Student: How does a nanobody grip a helical surface where leucines lie among charged side chains and exposed backbone carbonyls? The target is a helix-turn-helix protein from Fibrobacteraceae.

Target sequence: MKTLDSFGSYISEKRRERGLSLRRFAELIGKAPSYVCDIEKGKKNPVEKDFLEKIANVLNLLENEKNKLFDLSANARRDVAPTDLTEYIKATPLAAIALRSAKSSKITDEQWRKIIDIIQKVK

Starting nanobody: QVQLQESGGGLVQAGGSLRLSCAASRSLFSNALVNWYRQPPGMQRELVATILRNDITNYADSVKGRFTISRDRARNTVYLQMNSLKPEDTGVYYCNAREYSRNKPDPSDYWGQGTQVTVSS

Here is the predicted structure of the unmutated complex.
């Protein structure tokens, strides 16, 4: 039973299952061996669709394997909002209005600290 | 030079079974991935089963548990056993062998001509 894969470990697994050396795989996807090494070590996390499609094609992935590849690529992104916050904003229209207002008014860090103090006193 | 020949297709009622065969003219199957693809009417060809050189098998979710890919090295043949067939399984089934030969920019694919499978309701 697998608990969790990373994008790099998944690619490394699929490549090895096909009997592909790191160098040969790099050649097939049009990249340097060092670039593939960085991907497999988690140092690079490509998300560009055409490149992920090329990887999936070269590795001869089934549709569910390709979907997993795309999901793992997206999950490696550091700058997406946590799911609990996105669900809160979806359920709380006033929160979205407040955030847009804060953005358009260019609220400073000091102003944000005051807002946080107000929120934290609501109990 | 390499020829792949599918056989075993036909008309079958839902719930029935068919066994497809793919024979190669040479020992291609000893070192290649062997795939079964299908093309439903009016749709794009899709990969449904793969057998790796070390006999590890993988299946599309839509056929998992119903289809079994296997290899007979003595007969130089790969099979697709299709059980519990559904009308959605209707299509032309193609055998494919893929090699990752050195000195080529892309993997090499060898295809059969296809065999029709029709599952009536």
């Amino acid at each position: 039973m697998k608990t969790l894969d990373s994008f790099g470990s998944y690619i490394s697994e699929k490549r090895r299952e096909r009997g592909l050396s790191l160098r040969r795989f790099a050649e097939l996807i049009g990249k340097a061996p060092s670039y593939v090494c960085d991907i497999e070590k988690g140092k690079k996390n490509p998300v560009e669709k055409d490149f992920l499609e090329k990887i999936a094609n070269v590795l001869n992935l089934l549709e569910n394997e390709k979907n997993k590849l795309f999901d793992l690529s997206a999950n490696a992104r550091r700058d997406v909002a946590p799911t609990d916050l996105t669900e809160y904003i979806k359920a709380t229209p006033l929160a979205a209005i407040a955030l847009r207002s804060a953005k358009s008014s260019k609220i400073t860090d000091e102003q944000w600290r005051k807002i946080i103090d107000i929120i934290q006193k609501v109990k | 030079q390499v020829q792949l020949q599918e056989s075993g297709g036909g008309l079958v009622q839902a719930g029935g079974s068919l066994r497809l065969s793919c024979a190669a003219s040479r020992s291609l199957f000893s070192n290649a991935l062997v795939n079964w693809y299908r093309q439903p009417p009016g749709m794009q060809r899709e990969l449904v089963a793969t057998i790796l050189r070390n006999d590890i098998t993988n299946y599309a979710d839509s056929v998992k548990g119903r289809f079994t890919i296997s290899r007979d090295r003595a007969r130089n043949t790969v099979y697709l056993q299709m059980n519990s067939l559904k009308p959605e399984d209707t299509g032309v089934y193609y055998c494919n062998a893929r090699e990752y030969s050195r000195n080529k920019p892309d993997p090499s694919d060898y295809w059969g001509q296809g065999t029709q499978v029709t599952v009536s309701s």

Tutor: It has to cover the greasy patches while giving buried polar groups a partner. Structures and binding outcomes here are all computed from modelled interfaces, with nothing measured. Numbering runs sequentially along each chain, without an antibody scheme. Each round alters the template, the best binder so far.

Student: What does p.Asn35Val/p.Tyr100Ile/p.Ser101Gln do?

Tutor: In CDR1, Asn35 hydrogen-bonds to target Asn60. In CDR3, Tyr100 rests against target Arg18, Leu20 and Leu28 and bonds to the Val58 backbone, while Ser101's backbone bonds to target Arg24. The variant comes out far behind in the prediction, with no reliable placement. No single substitution can be blamed.

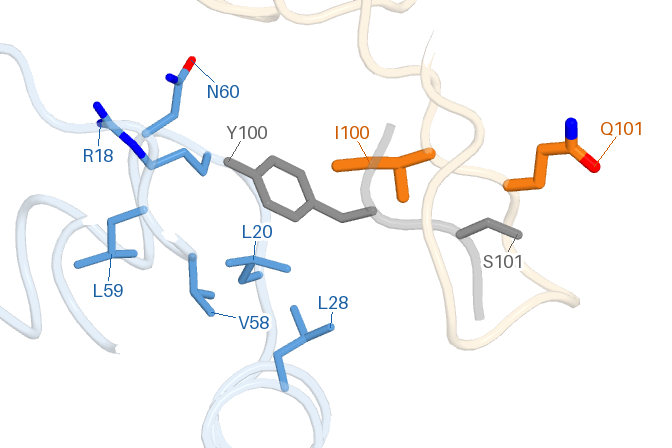
Binder p.Tyr100Ile/p.Ser101Gln on the template's pose near target Arg18, Leu20 and Leu28, with old side chains gray, new ones orange and target residues blue. Dashes in these pictures mark polar contacts in a single prediction; the text counts only contacts that most of the models share.

Student: And p.Thr50Ala?

Tutor: Thr50, in CDR2, only grazes target Asn60. The prediction puts alanine far behind, without a dependable pose. So faint a contact doesn't explain that; perhaps threonine supports neighboring binder residues.

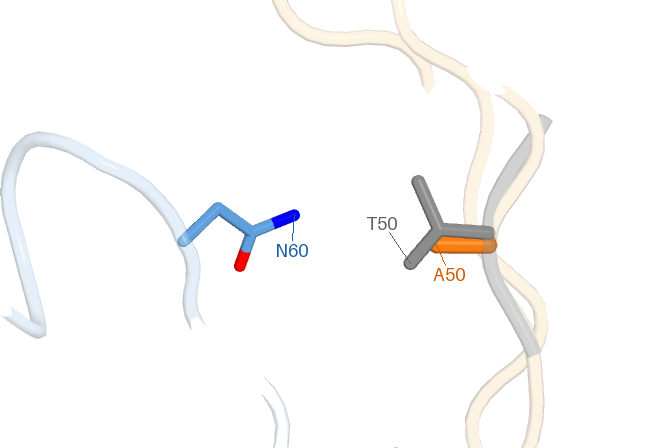
Binder p.Thr50Ala beside target Asn60.

Student: What about p.Ser101Gly alone?

Tutor: Ser101 holds target Arg24 through its backbone. Glycine comes out far ahead in the prediction and enters the template. That bond stays, while binder Arg98 gains a hydrogen bond to the target's Val58 backbone and Tyr100 settles against Val58. Glycine's backbone freedom probably lets CDR3 seat better.

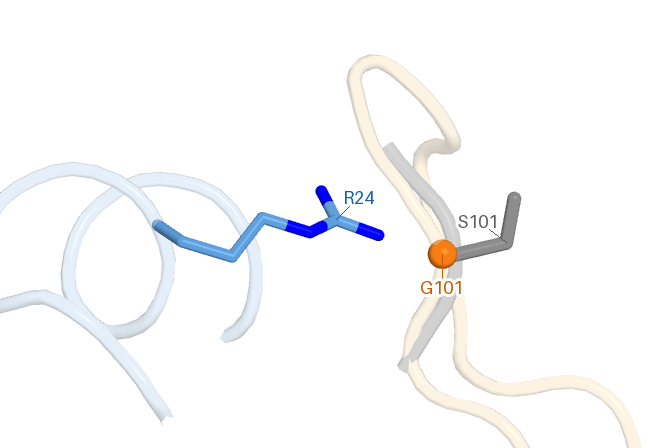
Binder p.Ser101Gly near target Arg24, with the earlier binder laid onto the variant's pose.

Student: How does p.Asn58Arg fare?

Tutor: Asn58, in CDR2, lies against target Leu62. Arginine comes out ahead in the prediction and is carried forward. It keeps that contact and forms salt bridges with target Glu17 and Glu65. These likely outweigh the nearby positive charge of target Lys14 and the loss of Tyr100's packing against Val58.

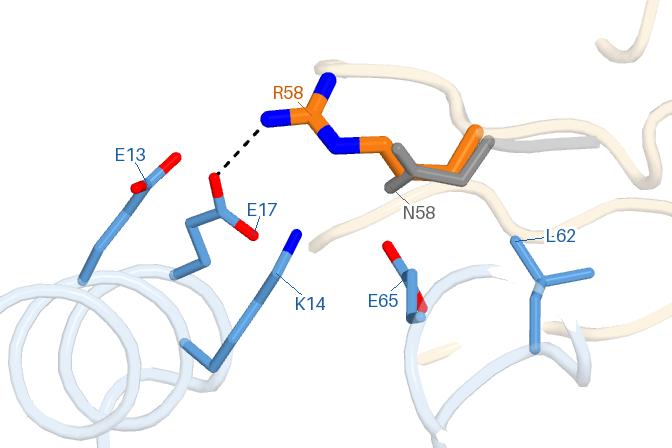
Binder p.Asn58Arg among target Lys14, Glu17, Leu62 and Glu65.

Student: What happens with p.Lys104Ser?

Tutor: Lys104, in CDR3, bonds to target Arg24 through its backbone. The prediction is about level, so the template stands. Serine makes the same bond, suggesting the side chain matters little, and binder Leu52 picks up contact with target Arg18.

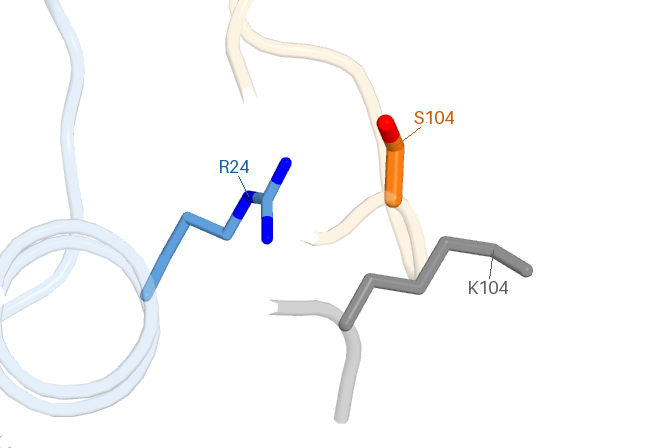
Binder p.Lys104Ser beside target Arg24.

Student: And p.Ser30Asp/p.Asn103Gln/p.Lys104Ser?

Tutor: Ser30, in CDR1, has no lasting target contact, Asn103 brushes target Arg24 and Glu27, and Lys104 has its backbone bond. The predicted result is a tie, and nothing is kept. Asp30 makes no steady contact either, Gln103 skims Arg24, and Ser104 preserves the bond.

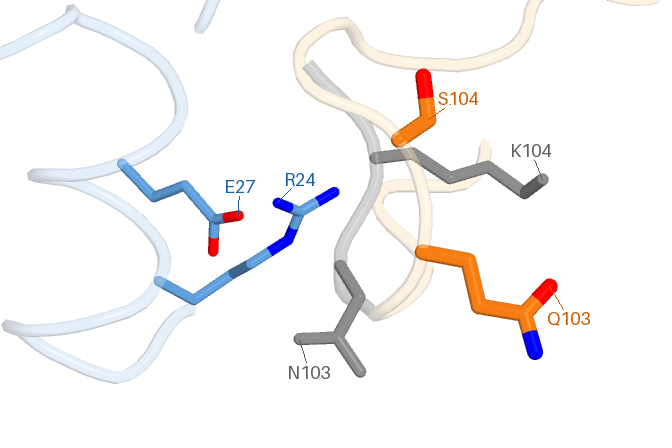
Binder p.Asn103Gln/p.Lys104Ser near target Arg24 and Glu27.

Student: What of p.Asn35Leu/p.Arg53Ile/p.Arg98Asn?

Tutor: Asn35 bonds to target Asn60, and CDR2's Arg53 grazes target Arg18 and Gly19. Arg98 leans on Asn60 and bonds to the target backbone at Asn57 and Val58. This set lands far behind in the prediction, with no trustworthy pose. Losing polar partners around Asn60 is a plausible cause.

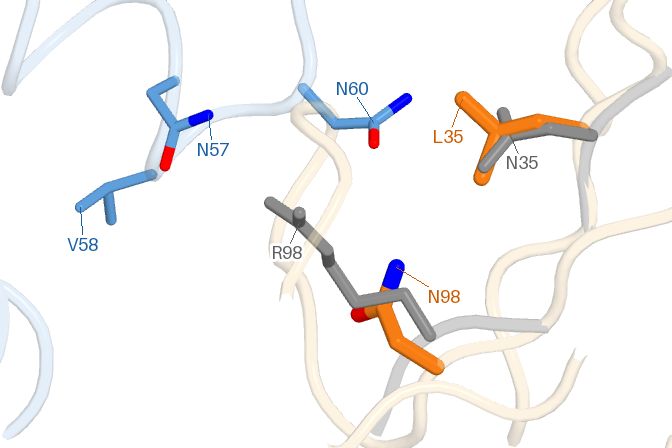
Binder p.Asn35Leu/p.Arg98Asn on the template's pose near target Asn57, Val58 and Asn60.

Student: And p.Asn35Tyr?

Tutor: This replaces only the amide bonded to target Asn60. Tyrosine comes out far behind in the prediction, and its docking is uncertain. It can hydrogen-bond too, so the spot probably needs asparagine's compact size and geometry.

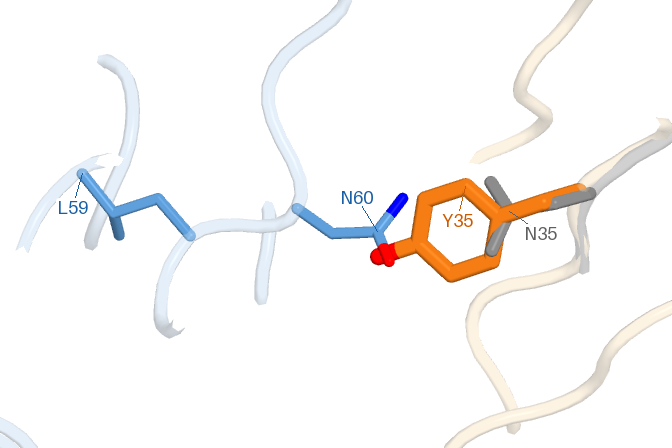
Binder p.Asn35Tyr on the template's pose beside target Leu59 and Asn60.

Student: What does p.Arg58Asn/p.Arg98Lys/p.Lys104Tyr do?

Tutor: Arg58 pairs with target Glu17 and Glu65, Arg98 holds the target backbone at Asn57 and Val58, and Lys104's backbone meets target Arg24. Together they fall far behind in the prediction, with no settled pose. The reversal at 58 gives up the salt bridges, and lysine may not span carbonyls as arginine does, but the effects can't be separated.

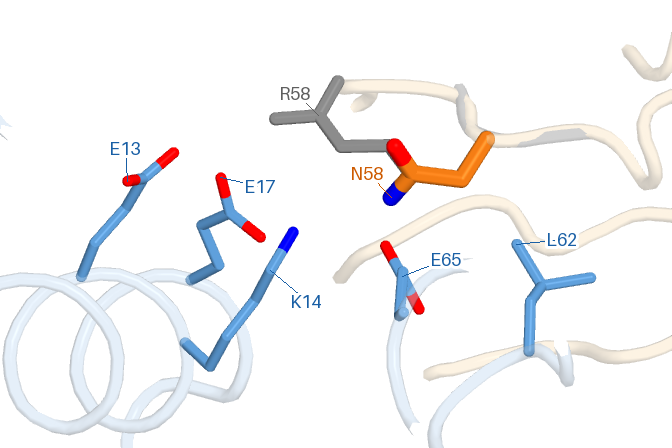
Binder p.Arg58Asn on the template's pose near target Lys14, Glu17, Leu62 and Glu65.

Student: How about p.Tyr59Trp/p.Tyr100Phe/p.Arg102Gln?

Tutor: Tyr59, in CDR2, brushes target Leu62 and Asn64, and Arg102 brushes target Arg24. Tyr100 covers the target's Arg18, Leu20 and Leu28, bonding to Val58 and, by its backbone, to Arg24. The variant comes out behind in the prediction. Trp59 gains a backbone bond to Asn64, Gln102 still grazes Arg24, and Phe100 keeps the packing but loses the Val58 bond. The missing hydroxyl is the likeliest cost, though it isn't tested alone.

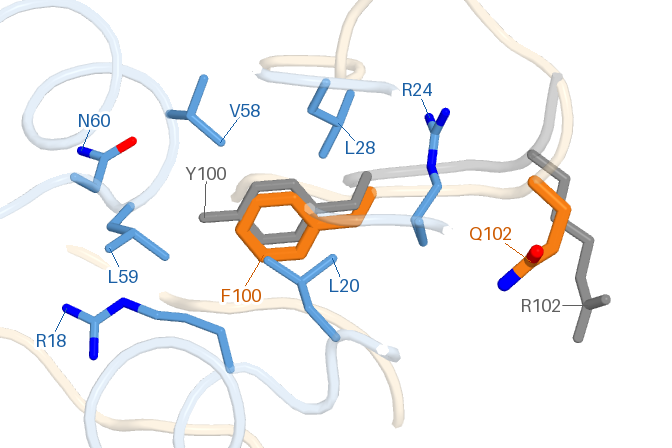
Binder p.Tyr100Phe/p.Arg102Gln near target Arg18, Leu20, Arg24, Leu28 and Val58.

Student: And p.Asn35Thr/p.Arg98Gln/p.Tyr100Leu?

Tutor: The original residues all bond to the target's stretch from Asn57 to Asn60. In the prediction the variant trails far behind and finds no convincing placement. The shorter replacements may fall short of those partners.

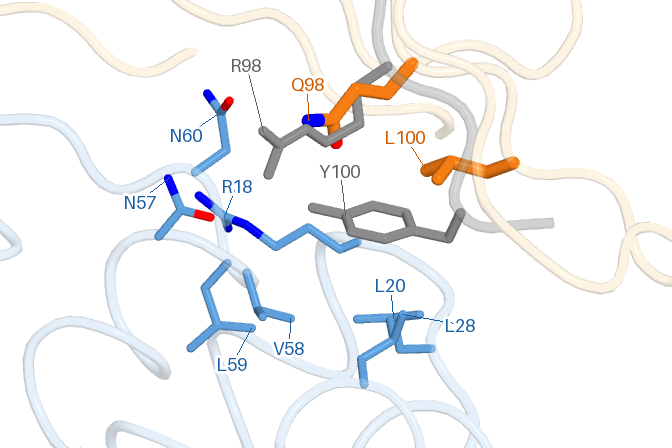
Binder p.Arg98Gln/p.Tyr100Leu on the template's pose near target Leu20, Asn57, Val58 and Asn60.

Student: What about p.Tyr59Lys/p.Tyr100Val/p.Asn103Gln?

Tutor: Tyr59 and Asn103 touch the target only lightly, whereas Tyr100 spans its Arg18, Leu20 and Leu28. The prediction leaves this variant far behind, its pose unresolved. Trading the ring for a small valine is the main suspect.

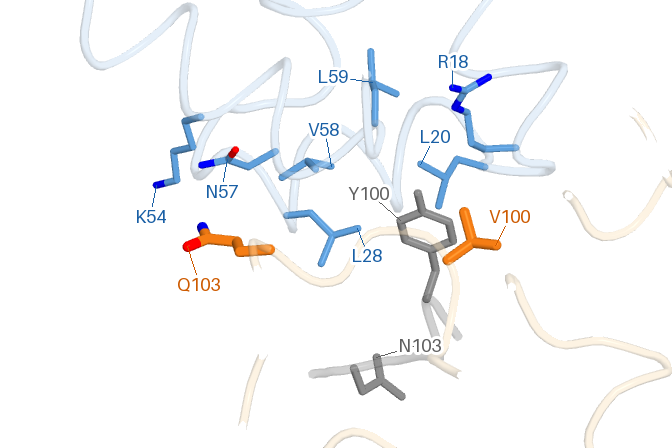
Binder p.Tyr100Val/p.Asn103Gln near target Arg18, Leu20, Leu28 and Val58.

Student: What does p.Tyr100Leu do alone?

Tutor: It replaces the ring on that patch and the hydroxyl reaching target Val58. Leucine comes out far behind in the prediction. It retains only the Leu20 contact and the backbone bond to Arg24. Binder Thr50 and Arg98 now bond to target Asn60, but Arg98 loses its Val58 bond and its packing against Asn60. Hydrophobicity alone appears insufficient without tyrosine's breadth and reach.

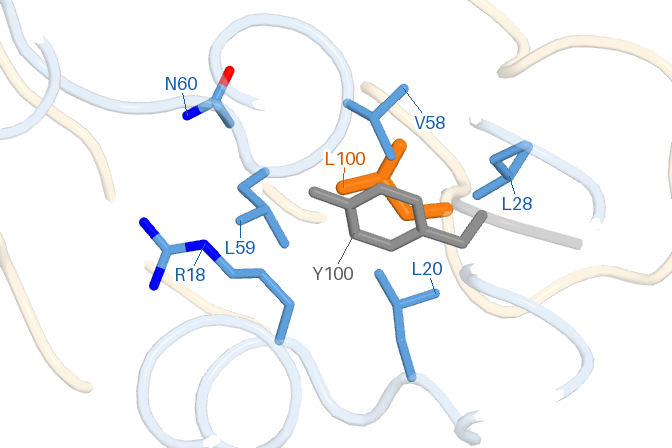
Binder p.Tyr100Leu near target Arg18, Leu20, Leu28 and Val58.

Student: And p.Asp106Gly?

Tutor: Asp106, in CDR3, forms a salt bridge with target Lys54. Glycine draws about level in the prediction and isn't adopted. It merely skims target Arg24 and Leu28, so the bridge seems to add little, perhaps because water competes for both charges.

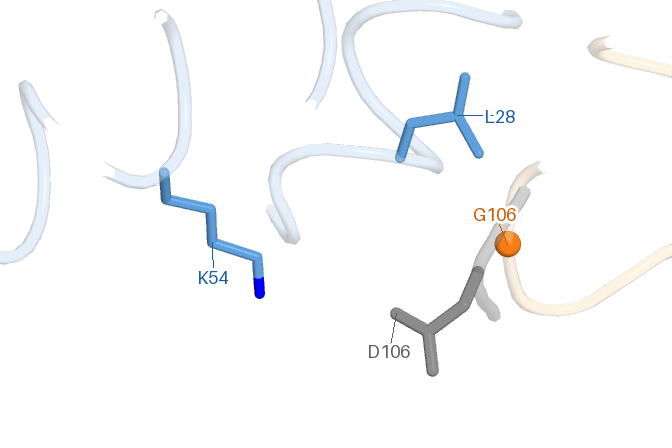
Binder p.Asp106Gly near target Leu28 and Lys54.

Student: How does p.Phe29Pro/p.Asn103Gln/p.Lys104Ser fare?

Tutor: Phe29, in CDR1, has no steady target contact, Asn103 grazes target Arg24 and Glu27, and Lys104's backbone bonds to Arg24. This combination comes out ahead in the prediction and becomes the template. Contacts at those positions hardly change, but binder Leu33 and Leu52 now meet target Arg18, and Arg53 bonds to the target's Arg16 backbone. The other two substitutions were neutral alongside Asp30, so proline may be reshaping CDR1, though it is never tested alone.

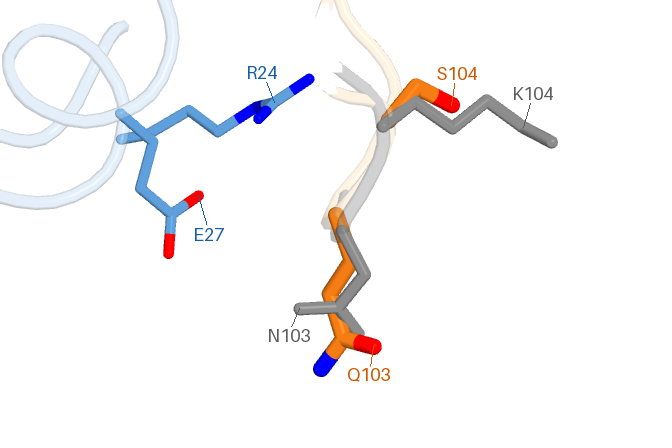
Binder p.Asn103Gln/p.Lys104Ser beside target Arg24 and Glu27.

Student: What of p.Thr50Asp/p.Leu52Phe/p.Tyr100Leu?

Tutor: Thr50 now has no lasting target contact, Leu52 lies against target Glu17 and Arg18, and Tyr100 fills its patch, again touching Val58. The variant ends up far behind in the prediction, without a credible pose. Leu100 was costly alone, so this says little about the other two.

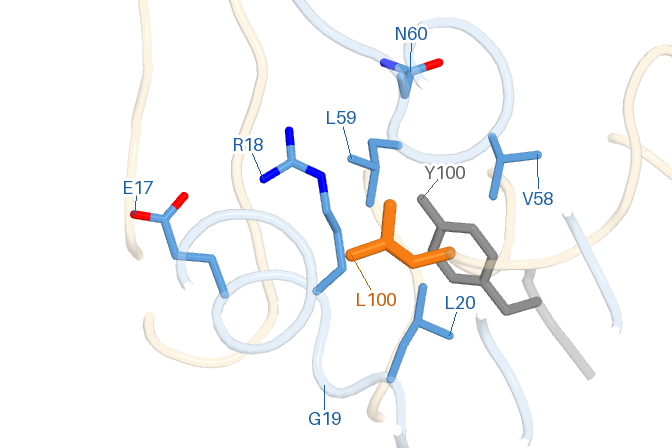
Binder p.Tyr100Leu on the template's pose near target Arg18, Leu20 and Val58.

Student: And p.Asp106Met?

Tutor: Asp106 still pairs with target Lys54. The prediction shows no real change, and the template stays. Methionine only brushes target Leu28, again suggesting that the salt bridge is dispensable.

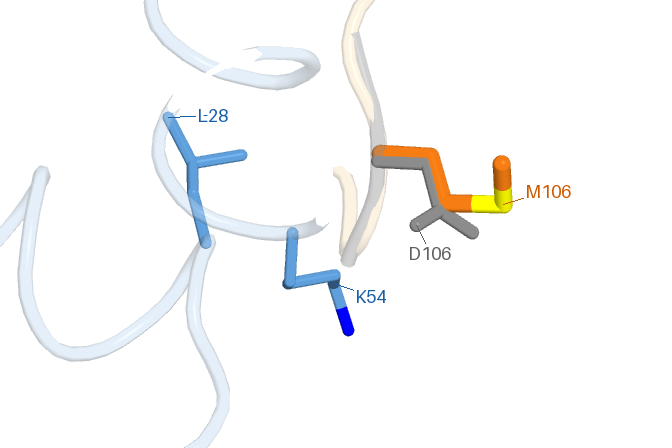
Binder p.Asp106Met near target Leu28 and Lys54.

Student: What about p.Tyr59Arg?

Tutor: Tyr59 sits lightly against target Leu62 and Asn64. Arginine comes out neither ahead nor behind in the prediction, so tyrosine remains. It grazes the same residues, as expected of a position at the rim.

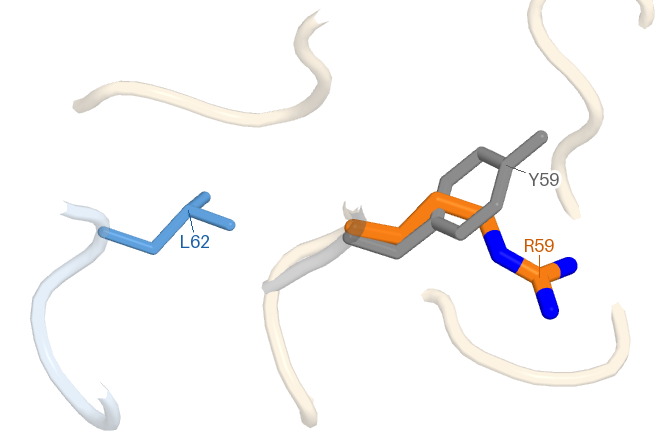
Binder p.Tyr59Arg near target Leu62, with the template laid onto the variant's pose.

Student: Which design is best overall?

Tutor: The one carrying p.Phe29Pro/p.Asn58Arg/p.Ser101Gly/p.Asn103Gln/p.Lys104Ser. It comes out far ahead of the start in the prediction, with a confidently modelled interface.

Its sequence: QVQLQESGGGLVQAGGSLRLSCAASRSLPSNALVNWYRQPPGMQRELVATILRNDITRYADSVKGRFTISRDRARNTVYLQMNSLKPEDTGVYYCNAREYGRQSPDPSDYWGQGTQVTVSS

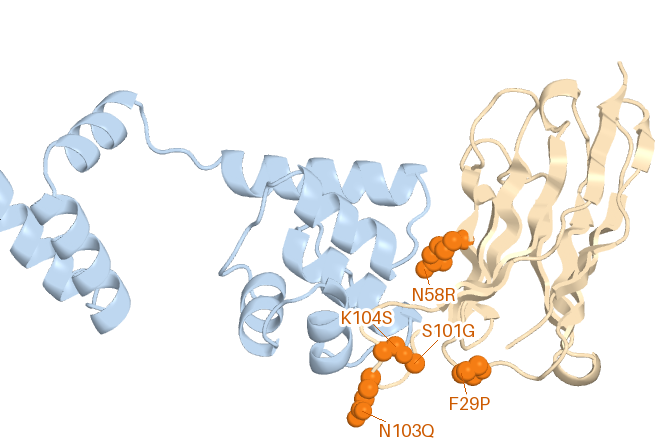
The whole final complex, target pale blue and binder pale orange, with side chains that differ from the start as orange spheres.

Student: So what does this target want from a binder?

Tutor: The predictions favor tyrosine at binder position 100, its ring over target Arg18, Leu20 and Leu28 and its hydroxyl at the Val58 backbone, with a flexible glycine at 101. They favor a compact amide at 35 for target Asn60, and arginine at 58 between target Glu17 and Glu65. Arg98 seems worth keeping for the target's backbone carbonyls, though it changes only in combinations, and Pro29 may help indirectly. Binder Tyr37, Leu47 and Asp61 contact target Asn60, Leu62 and Asn64 respectively, but go untested.

Positions 59, 103, 104 and 106 look tolerant. The predictions argue against aliphatic residues at 100, bulk at 35 and alanine at 50, where even a faint contact is no guarantee that a residue can be spared.